Design review of a minibinder against ZapA

The starting design was a 79-residue minibinder that lay across both the helices and the strands of its target, the cell division protein ZapA from a Deltaproteobacteria bacterium. Nothing was measured at the bench, and every structure and outcome here is a computed prediction.

Target sequence: MQVQITIRGRRYTVRGDDSGEDIQELAAELDRRMEEVARRTRSFDEYTVAMLTALNLLSEMARLRLATASRLDELDRDVTSIAAMLEAALPPDGGEADGGAEGSPAPQSEPGGAADPSTEDGTE

Starting binder sequence: MTKKELRKLFKAVLKDLFGDENPKAKKKADSFDDRMDALEEEEEDEDAEDEIVSAIIAFSLIMWALANGKNYEIEEEEN

In silico complex, binder last:
Amino acid sequence: MQVQITIRGRRYTVRGDDSGEDIQELAAELDRRMEEVARRTRSFDEYTVAMLTALNLLSEMARLRLATASRLDELDRDVTSIAAMLEAALPPDGGEADGGAEGSPAPQSEPGGAADPSTEDGTE
Amino acid sequence: MTKKELRKLFKAVLKDLFGDENPKAKKKADSFDDRMDALEEEEEDEDAEDEIVSAIIAFSLIMWALANGKNYEIEEEEN
Repeated sequence: MQVQITIRGRRYTVRGDDSGEDIQELAAELDRRMEEVARRTRSFDEYTVAMLTALNLLSEMARLRLATASRLDELDRDVTSIAAMLEAALPPDGGEADGGAEGSPAPQSEPGGAADPSTEDGTE
Repeated sequence: MTKKELRKLFKAVLKDLFGDENPKAKKKADSFDDRMDALEEEEEDEDAEDEIVSAIIAFSLIMWALANGKNYEIEEEEN
């Protein structure tokens, strides 16, 4: 699809593979956020309004990303613990012929959150 | 805070948020940074600043859409 949107009086042409309703809603919300920043700062300088709005948005996305990464790390540890408990509960080797109980060649997914020293105030 | 200090903070935030962990987001952030540097070197102040504001808005929308799992191409209209 190809649609035109307007943000702060500026026109943009957007192309994508969907119906275009999602980008139109995002554009309207971005416009609203910029207007709110302009009101709060009492600034008529569009550069400052645009930059502060972008920084607020990036900060919001970064905060959500950190929270998601932490939850994914916890889930990965829990799944690994459950798998280990299941393996320990399997019958002794003499019991199964071809069951291949170690059928998880396993996900070597590295938890990326292990290198988070700067977030000591992870104070949720 | 001056515009120069604000731009410097923005560059630092982009590098902190978009390291090597997300190649699509990093590429868009690097491309935006390059474009901003080029626009800031132009001396036609009125047109250059208008293009800078337009680019910031487009970048914000692109990154927000990407965070929602959507990859759009956005073309800035002439003013």

The binder's first helix rested on the target's M51, L55 and L58. Its third helix ran past the target's Y47, Y12 and L30, and its C-terminal strand paired with the target's backbone from R11 to R15. Each round mutated the best design so far, called the baseline, and was compared with it. All mutations were in the binder.

Round 1 introduced E49F and I52F in the third helix, and binding was predicted to be much poorer. E49 had sat near the like charge of the target's D45, whereas phenylalanine packed against D45 and Y47. Position 52 touched the target's Y47 before and after. These local changes looked harmless, but the binder also lost distant contacts with the target's L30, L58 and R65, so the added bulk may have shifted its seating.

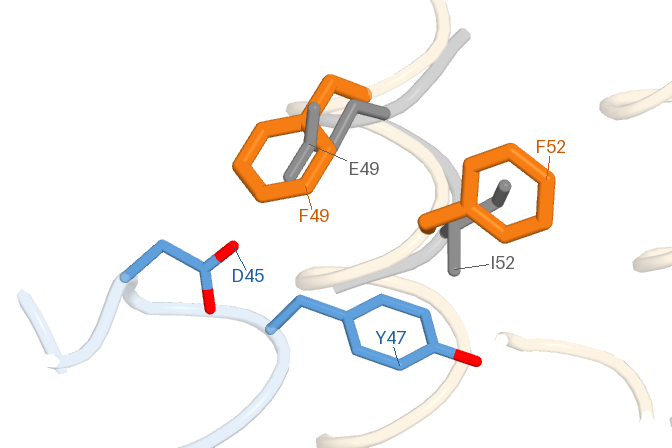
E49F and I52F beside the target's D45 and Y47, with old side chains in gray, new ones in orange and target residues in blue. Each close-up shows one of several predicted models, with close polar atoms joined by dashes; the discussion ignores those that don't recur across predictions.

In round 2, with E49V and I57A, predicted recognition of the target was poorer than in the baseline. Valine removed the charge near the target's D45 but made no lasting contact. I57, in the middle of the third helix, had packed against the target's I7, R8, Y12 and M34, and alanine reached only M34. An underfilled pocket was a plausible cause.

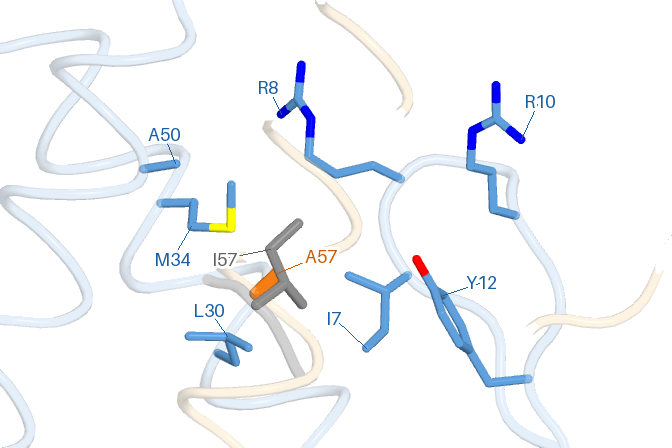
I57A among the target's I7, R8, Y12 and M34.

Round 3 paired I57M with E77M, and its computed binding was judged worse. Methionine at 57 kept the target's I7 and M34 but exchanged R8 and Y12 for L30 and A50. Just beyond the binder's strand, E77 had hydrogen-bonded to the target's R11 backbone and to T13, while M77 only packed on Y12. Either the altered pocket fit or the loosened strand end could have been responsible.

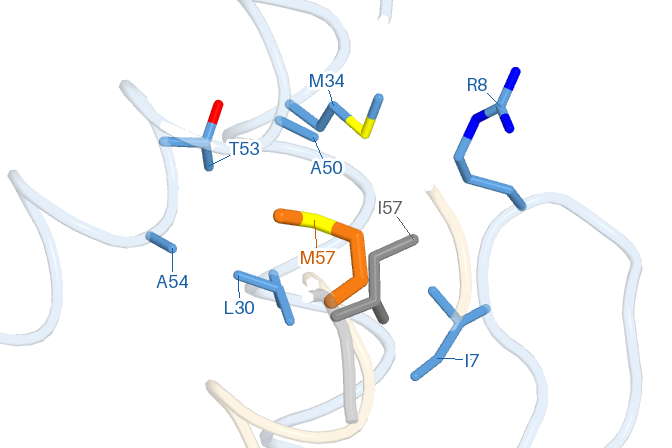
I57M with the target's I7, R8, L30, M34 and A50.

The binder bearing S54V and I57Y, in round 4, was predicted to underperform the baseline by a wide margin. No reliable placement on the target emerged, so the new contacts were unknown. S54, in the third helix, had hydrogen-bonded to the target's Y12, and valine has no hydroxyl to offer. Tyrosine may also have been too large for the pocket that I57 occupied.

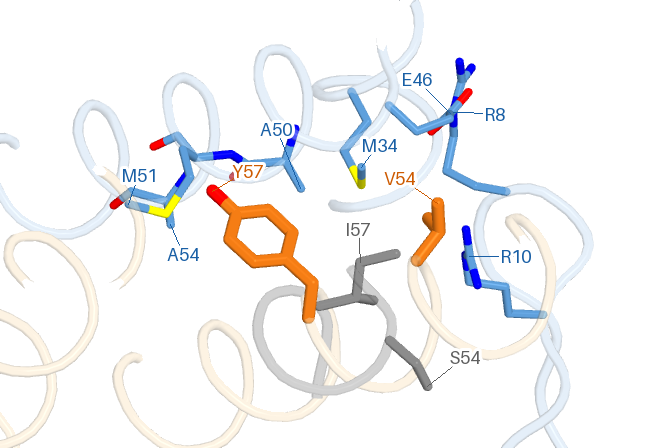
S54V and I57Y, overlaid on the baseline's pose, near the target's R8, R10, M34 and E46.

With E21D and E73Q adopted in round 5, the target was expected to be held more tightly. The shorter aspartate, in the loop after the first helix, gave up a salt bridge to the target's R65. Q73 kept the backbone pairing with the target's R15. Meanwhile the binder's L9, V13 and L17 gained packing on the target's L55, S59 and M61, although K3 lost its salt bridge to the target's D45 and F18 and S60 lost packing. A resettled first helix may have helped, but neither mutation could be credited alone. Both were carried into the new baseline.

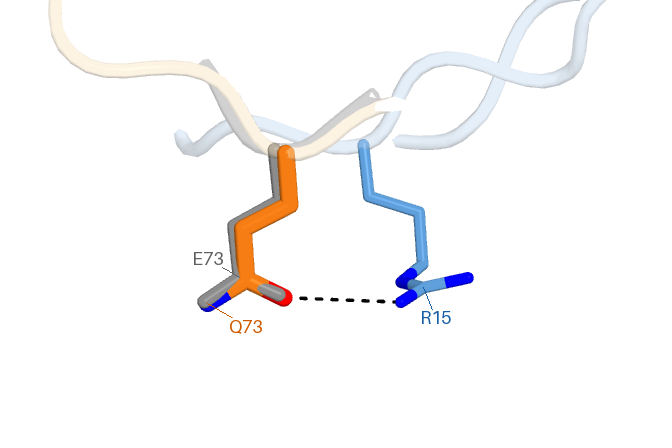
E73Q opposite the target's R15.

When L6A and W64L were made in round 6, modelled binding became poorer. L6, in the first helix, had packed on the target's M51, and alanine merely grazed Y47. W64, late in the third helix, had covered the target's L26, E29, L30, L57 and M61. Leucine kept all but M61, though with less surface than an indole ring to lay over this largely nonpolar patch.

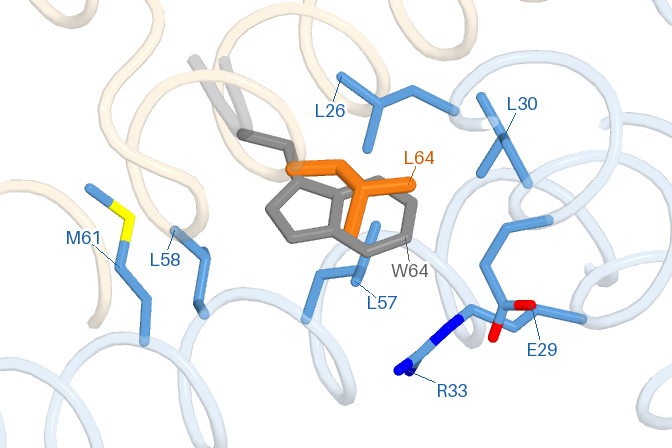
W64L against the target's L26, E29, L30, L57 and M61.

In the S54L and E77K variant of round 7, predicted recognition was far poorer than in the baseline, and the binder had no dependable pose. Leucine removed the hydroxyl that had bonded to the target's Y12. E77 by now formed a salt bridge with the target's R11 and hydrogen bonds with Q4 and T13, so lysine put a positive charge where an acid had been well matched. Both substitutions tried at 54 were larger and nonpolar, suggesting a preference for a small polar residue, though each came with another suspect change.

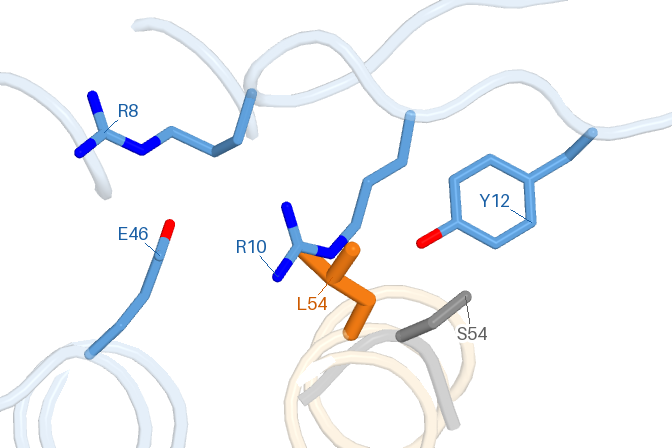
S54L, overlaid on the baseline's pose, near the target's R8, R10, Y12 and E46.

Round 8 changed the binder's strand with E75K and E76Q, and predicted binding was judged worse. Position 75 kept its backbone pairing with the target's T13 but lost a salt bridge to R15. Position 76 packed on the target's Y12 either way. Because this edge of the target carries R10, R11 and R15, making the facing strand more positive was probably unhelpful.

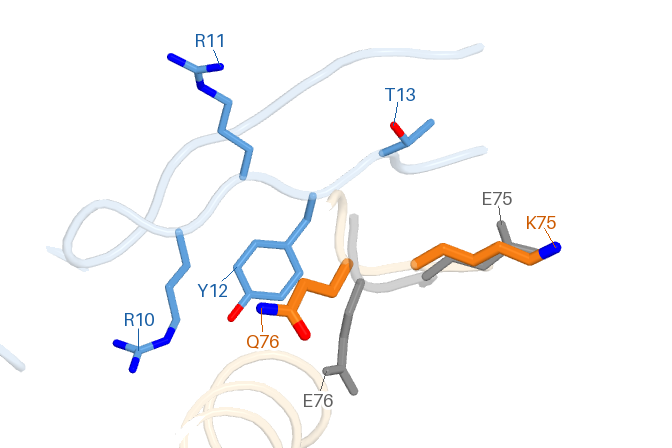
E75K and E76Q along the target's R10, R11, Y12 and T13.

The round 9 binder, bearing V13A and W64L, underperformed the baseline in the model. V13, in the first helix, had packed on the target's L58 and S59, whereas alanine only brushed L55 and L58. L64 again fell short of the target's M61, and the binder's L61 again lost contact with the target's A27. Two setbacks sharing W64L suggested that tryptophan was worth keeping, without isolating its effect.

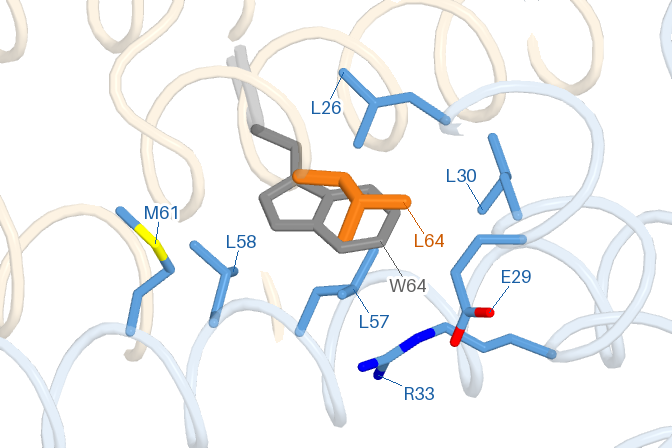
W64L with the target's L26, L30, L57 and M61.

With S60M and A67I adopted in round 10, the target was expected to be held more weakly. Both third-helix positions had made only glancing contact. M60 now packed on the target's L30, A54 and L57, and I67 on the target's M61. However, the binder's V13 and L17 lost their hold on the target's S59 and M61. The larger side chains may have gained local packing at the expense of the neighboring helix.

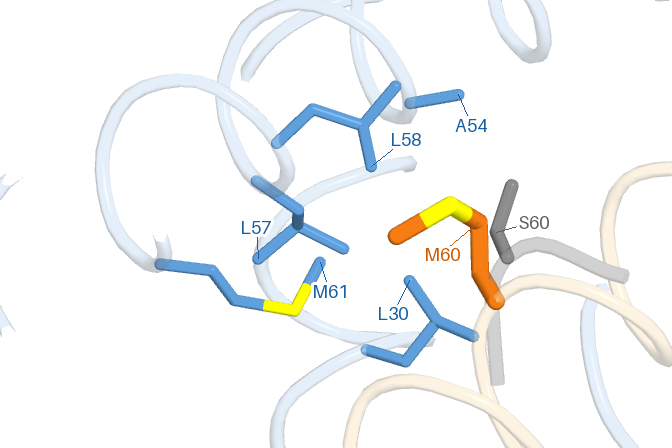
S60M facing the target's L30, A54 and L57.

When K3E and I52L were made in round 11, predicted binding was comparable to the baseline's. K3, near the start of the first helix, had packed on the target's Y47 and made a backbone hydrogen bond with it, while glutamate hardly reached that residue. L52 packed on the same tyrosine as isoleucine had. Tolerance of a charge reversal suggested that position 3 contributed little, and the baseline was retained.

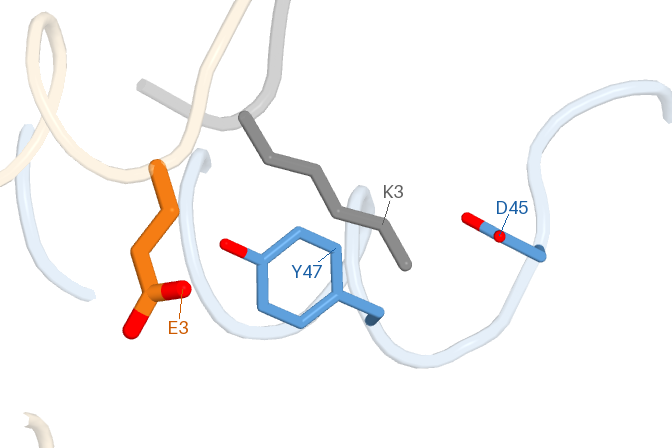
K3E near the target's D45 and Y47.

In round 12, with L14F and A58M, modelled recognition was much poorer than in the baseline. L14, in the first helix, had packed on the target's L58, and the larger phenylalanine scarcely touched it. M58, in the third helix, still met the target's Y12, but the binder's S54 lost its backbone hydrogen bond to that residue and V53 lost contact with the target's Y47. Crowding beside Y12 was one possible explanation.

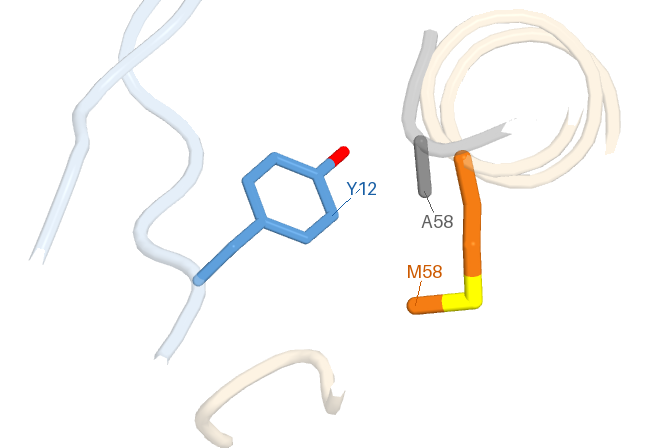
A58M next to the target's Y12.

The K3I and L17V variant of round 13 was judged equivalent to the baseline in computed binding and was not kept. I3 retained packing on the target's Y47 without the hydrogen bond. At the far end of the same helix, the shorter V17 lost the target's L58 but kept M61, A62 and a backbone hydrogen bond with R65. Both ends of this helix seemed forgiving.

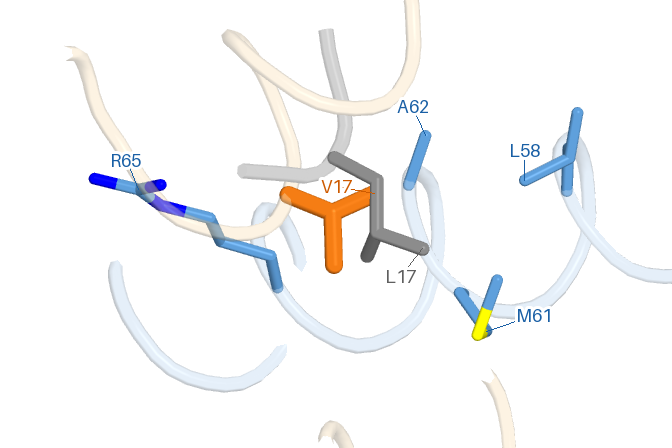
L17V beside the target's L58, M61, A62 and R65.

The binder bearing L17F and I52K, in round 14, was predicted to perform like the baseline, which stayed in place. F17 kept the target's A62 and the backbone bond with R65 but lost L58 and M61. K52 still packed on the target's Y47, presumably through the nonpolar stretch of its side chain. The binder's K3 also regained its salt bridge to the target's D45, with no net benefit.

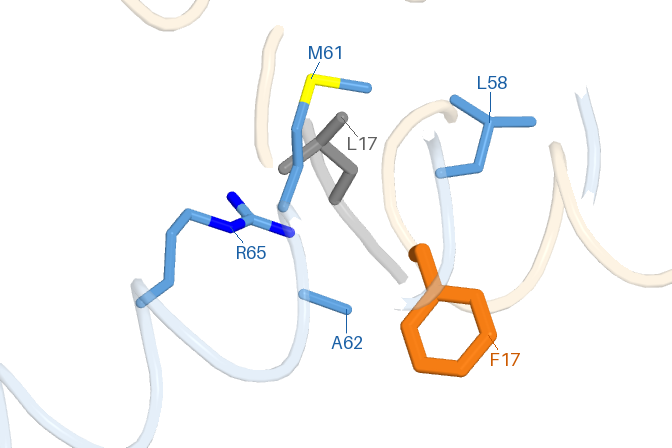
L17F with the target's L58, M61, A62 and R65.

With L6A and F10L adopted in round 15, the target was expected to be held much more tightly. F10, in the middle of the first helix, had touched the target's M51, A54, L55 and L58, while leucine packed only on L55. A6 kept the contact with the target's M51, and the binder's S60 gained packing on the target's L30. The contacts alone did not explain so large a gain, though two smaller side chains a turn apart may have let the helices settle more comfortably. L6A had been part of a poorer variant in round 6 and F10L was never tried alone, so the credit belonged to the pair. Both entered the baseline.

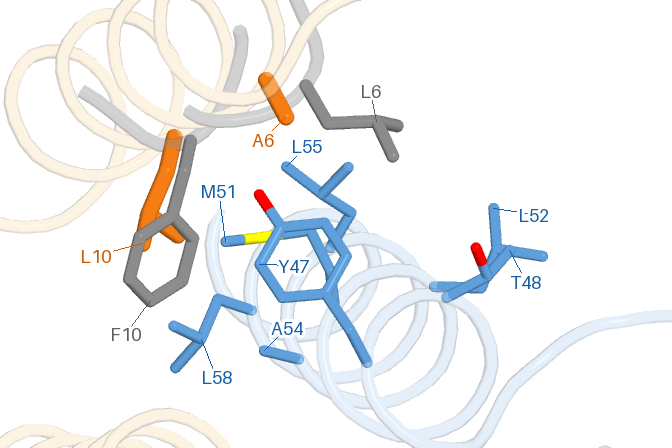
L6A and F10L facing the target's M51, A54, L55 and L58.

When Y72T and E75G were made in round 16, predicted binding was far poorer, with no trustworthy pose. Y72, in the loop before the binder's strand, had packed on the target's M1, V14, G16, D18 and I23 and hydrogen-bonded to D18. Threonine was probably too short to span that site. Glycine, being very flexible, may also have weakened the strand where E75 had paired with the target's T13.

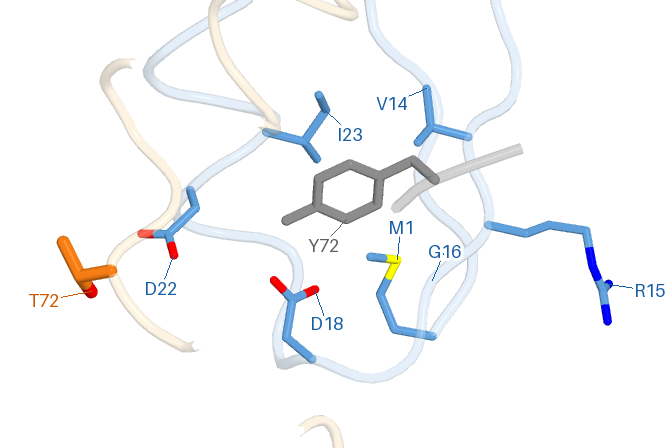
Y72T, overlaid on the baseline's pose, near the target's M1, V14, G16, D18 and I23.

In the L17M and E75Q variant of round 17, predicted recognition was poorer than in the baseline. M17 lost the target's L58, but so had valine and phenylalanine at no net cost. Q75 preserved the backbone pairing with the target's T13, and E75's salt bridge was already absent from this baseline. The binder's D16 did lose a backbone hydrogen bond with the target's R65. That loss, or less negative charge on the strand, may have mattered, but the cause was unclear.

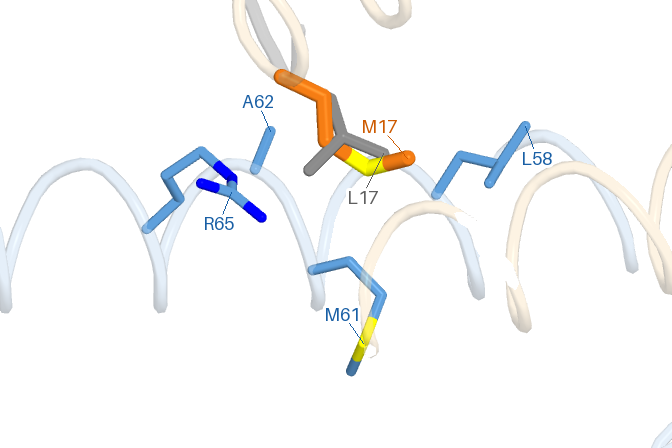
L17M near the target's L58, M61, A62 and R65.

Round 18 combined I57K with Y72W, and computed binding was judged far worse, with no reliable placement of the binder. Lysine would have brought a positive charge into a mostly nonpolar pocket bordered by the target's R8. Tryptophan was bulkier than Y72 and lacked its hydroxyl for bonding to the target's D18. Either change could have disrupted the interface.

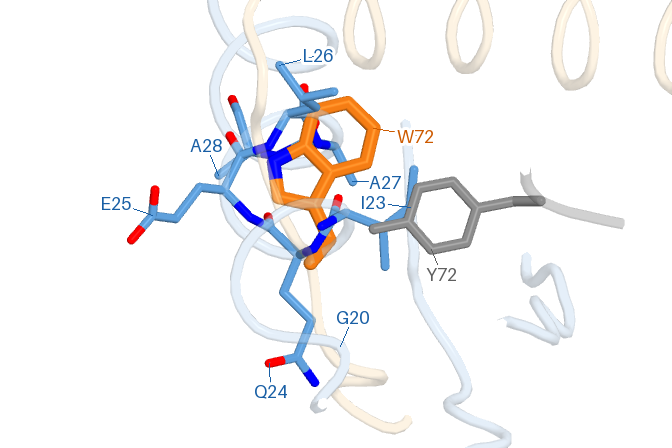
Y72W, overlaid on the baseline's pose, near the target's G20, I23, L26 and A27.

The best design overall was the baseline from round 15, carrying L6A, F10L, E21D and E73Q. Its interface was modelled with confidence, and its predicted binding was far better than that of the starting design.

Final binder sequence: MTKKEARKLLKAVLKDLFGDDNPKAKKKADSFDDRMDALEEEEEDEDAEDEIVSAIIAFSLIMWALANGKNYQIEEEEN

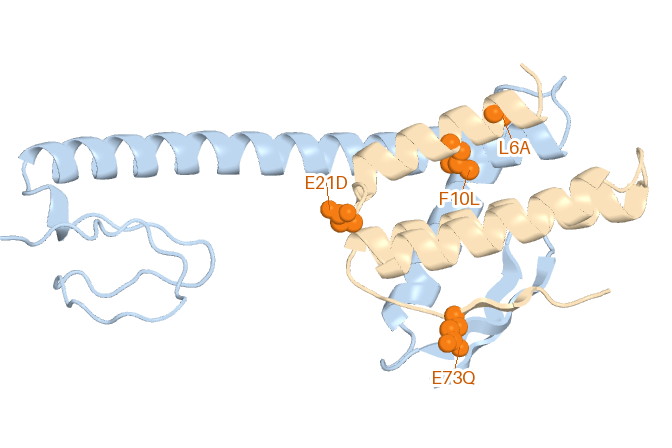
The whole final complex, with the target in pale blue, the binder in pale orange and side chains that differ from the start as orange spheres.

Since mutations always came in pairs, preferences at single positions remained inferences. The predictions favored a third helix with a small polar S54 and a small A58 beside the target's Y12, a branched nonpolar I57 against the target's I7 and M34, and a broad aromatic W64 over the target's L26, L30 and L57. They also favored the binder's Y72 by the target's V14, D18 and I23, followed by an intact strand with glutamates at 75 and 77 along the target's arginine-rich edge. Against the target's M51, L55 and L58, modest nonpolar side chains at binder positions 6, 10 and 13 did best, while positions 3, 17 and 52 accepted some variety. The predictions argued against charge or a change of size at 57, added bulk at 54 or 58 or at 60 and 67 together, lysines along the strand, and enlarging side chains simply to add contacts.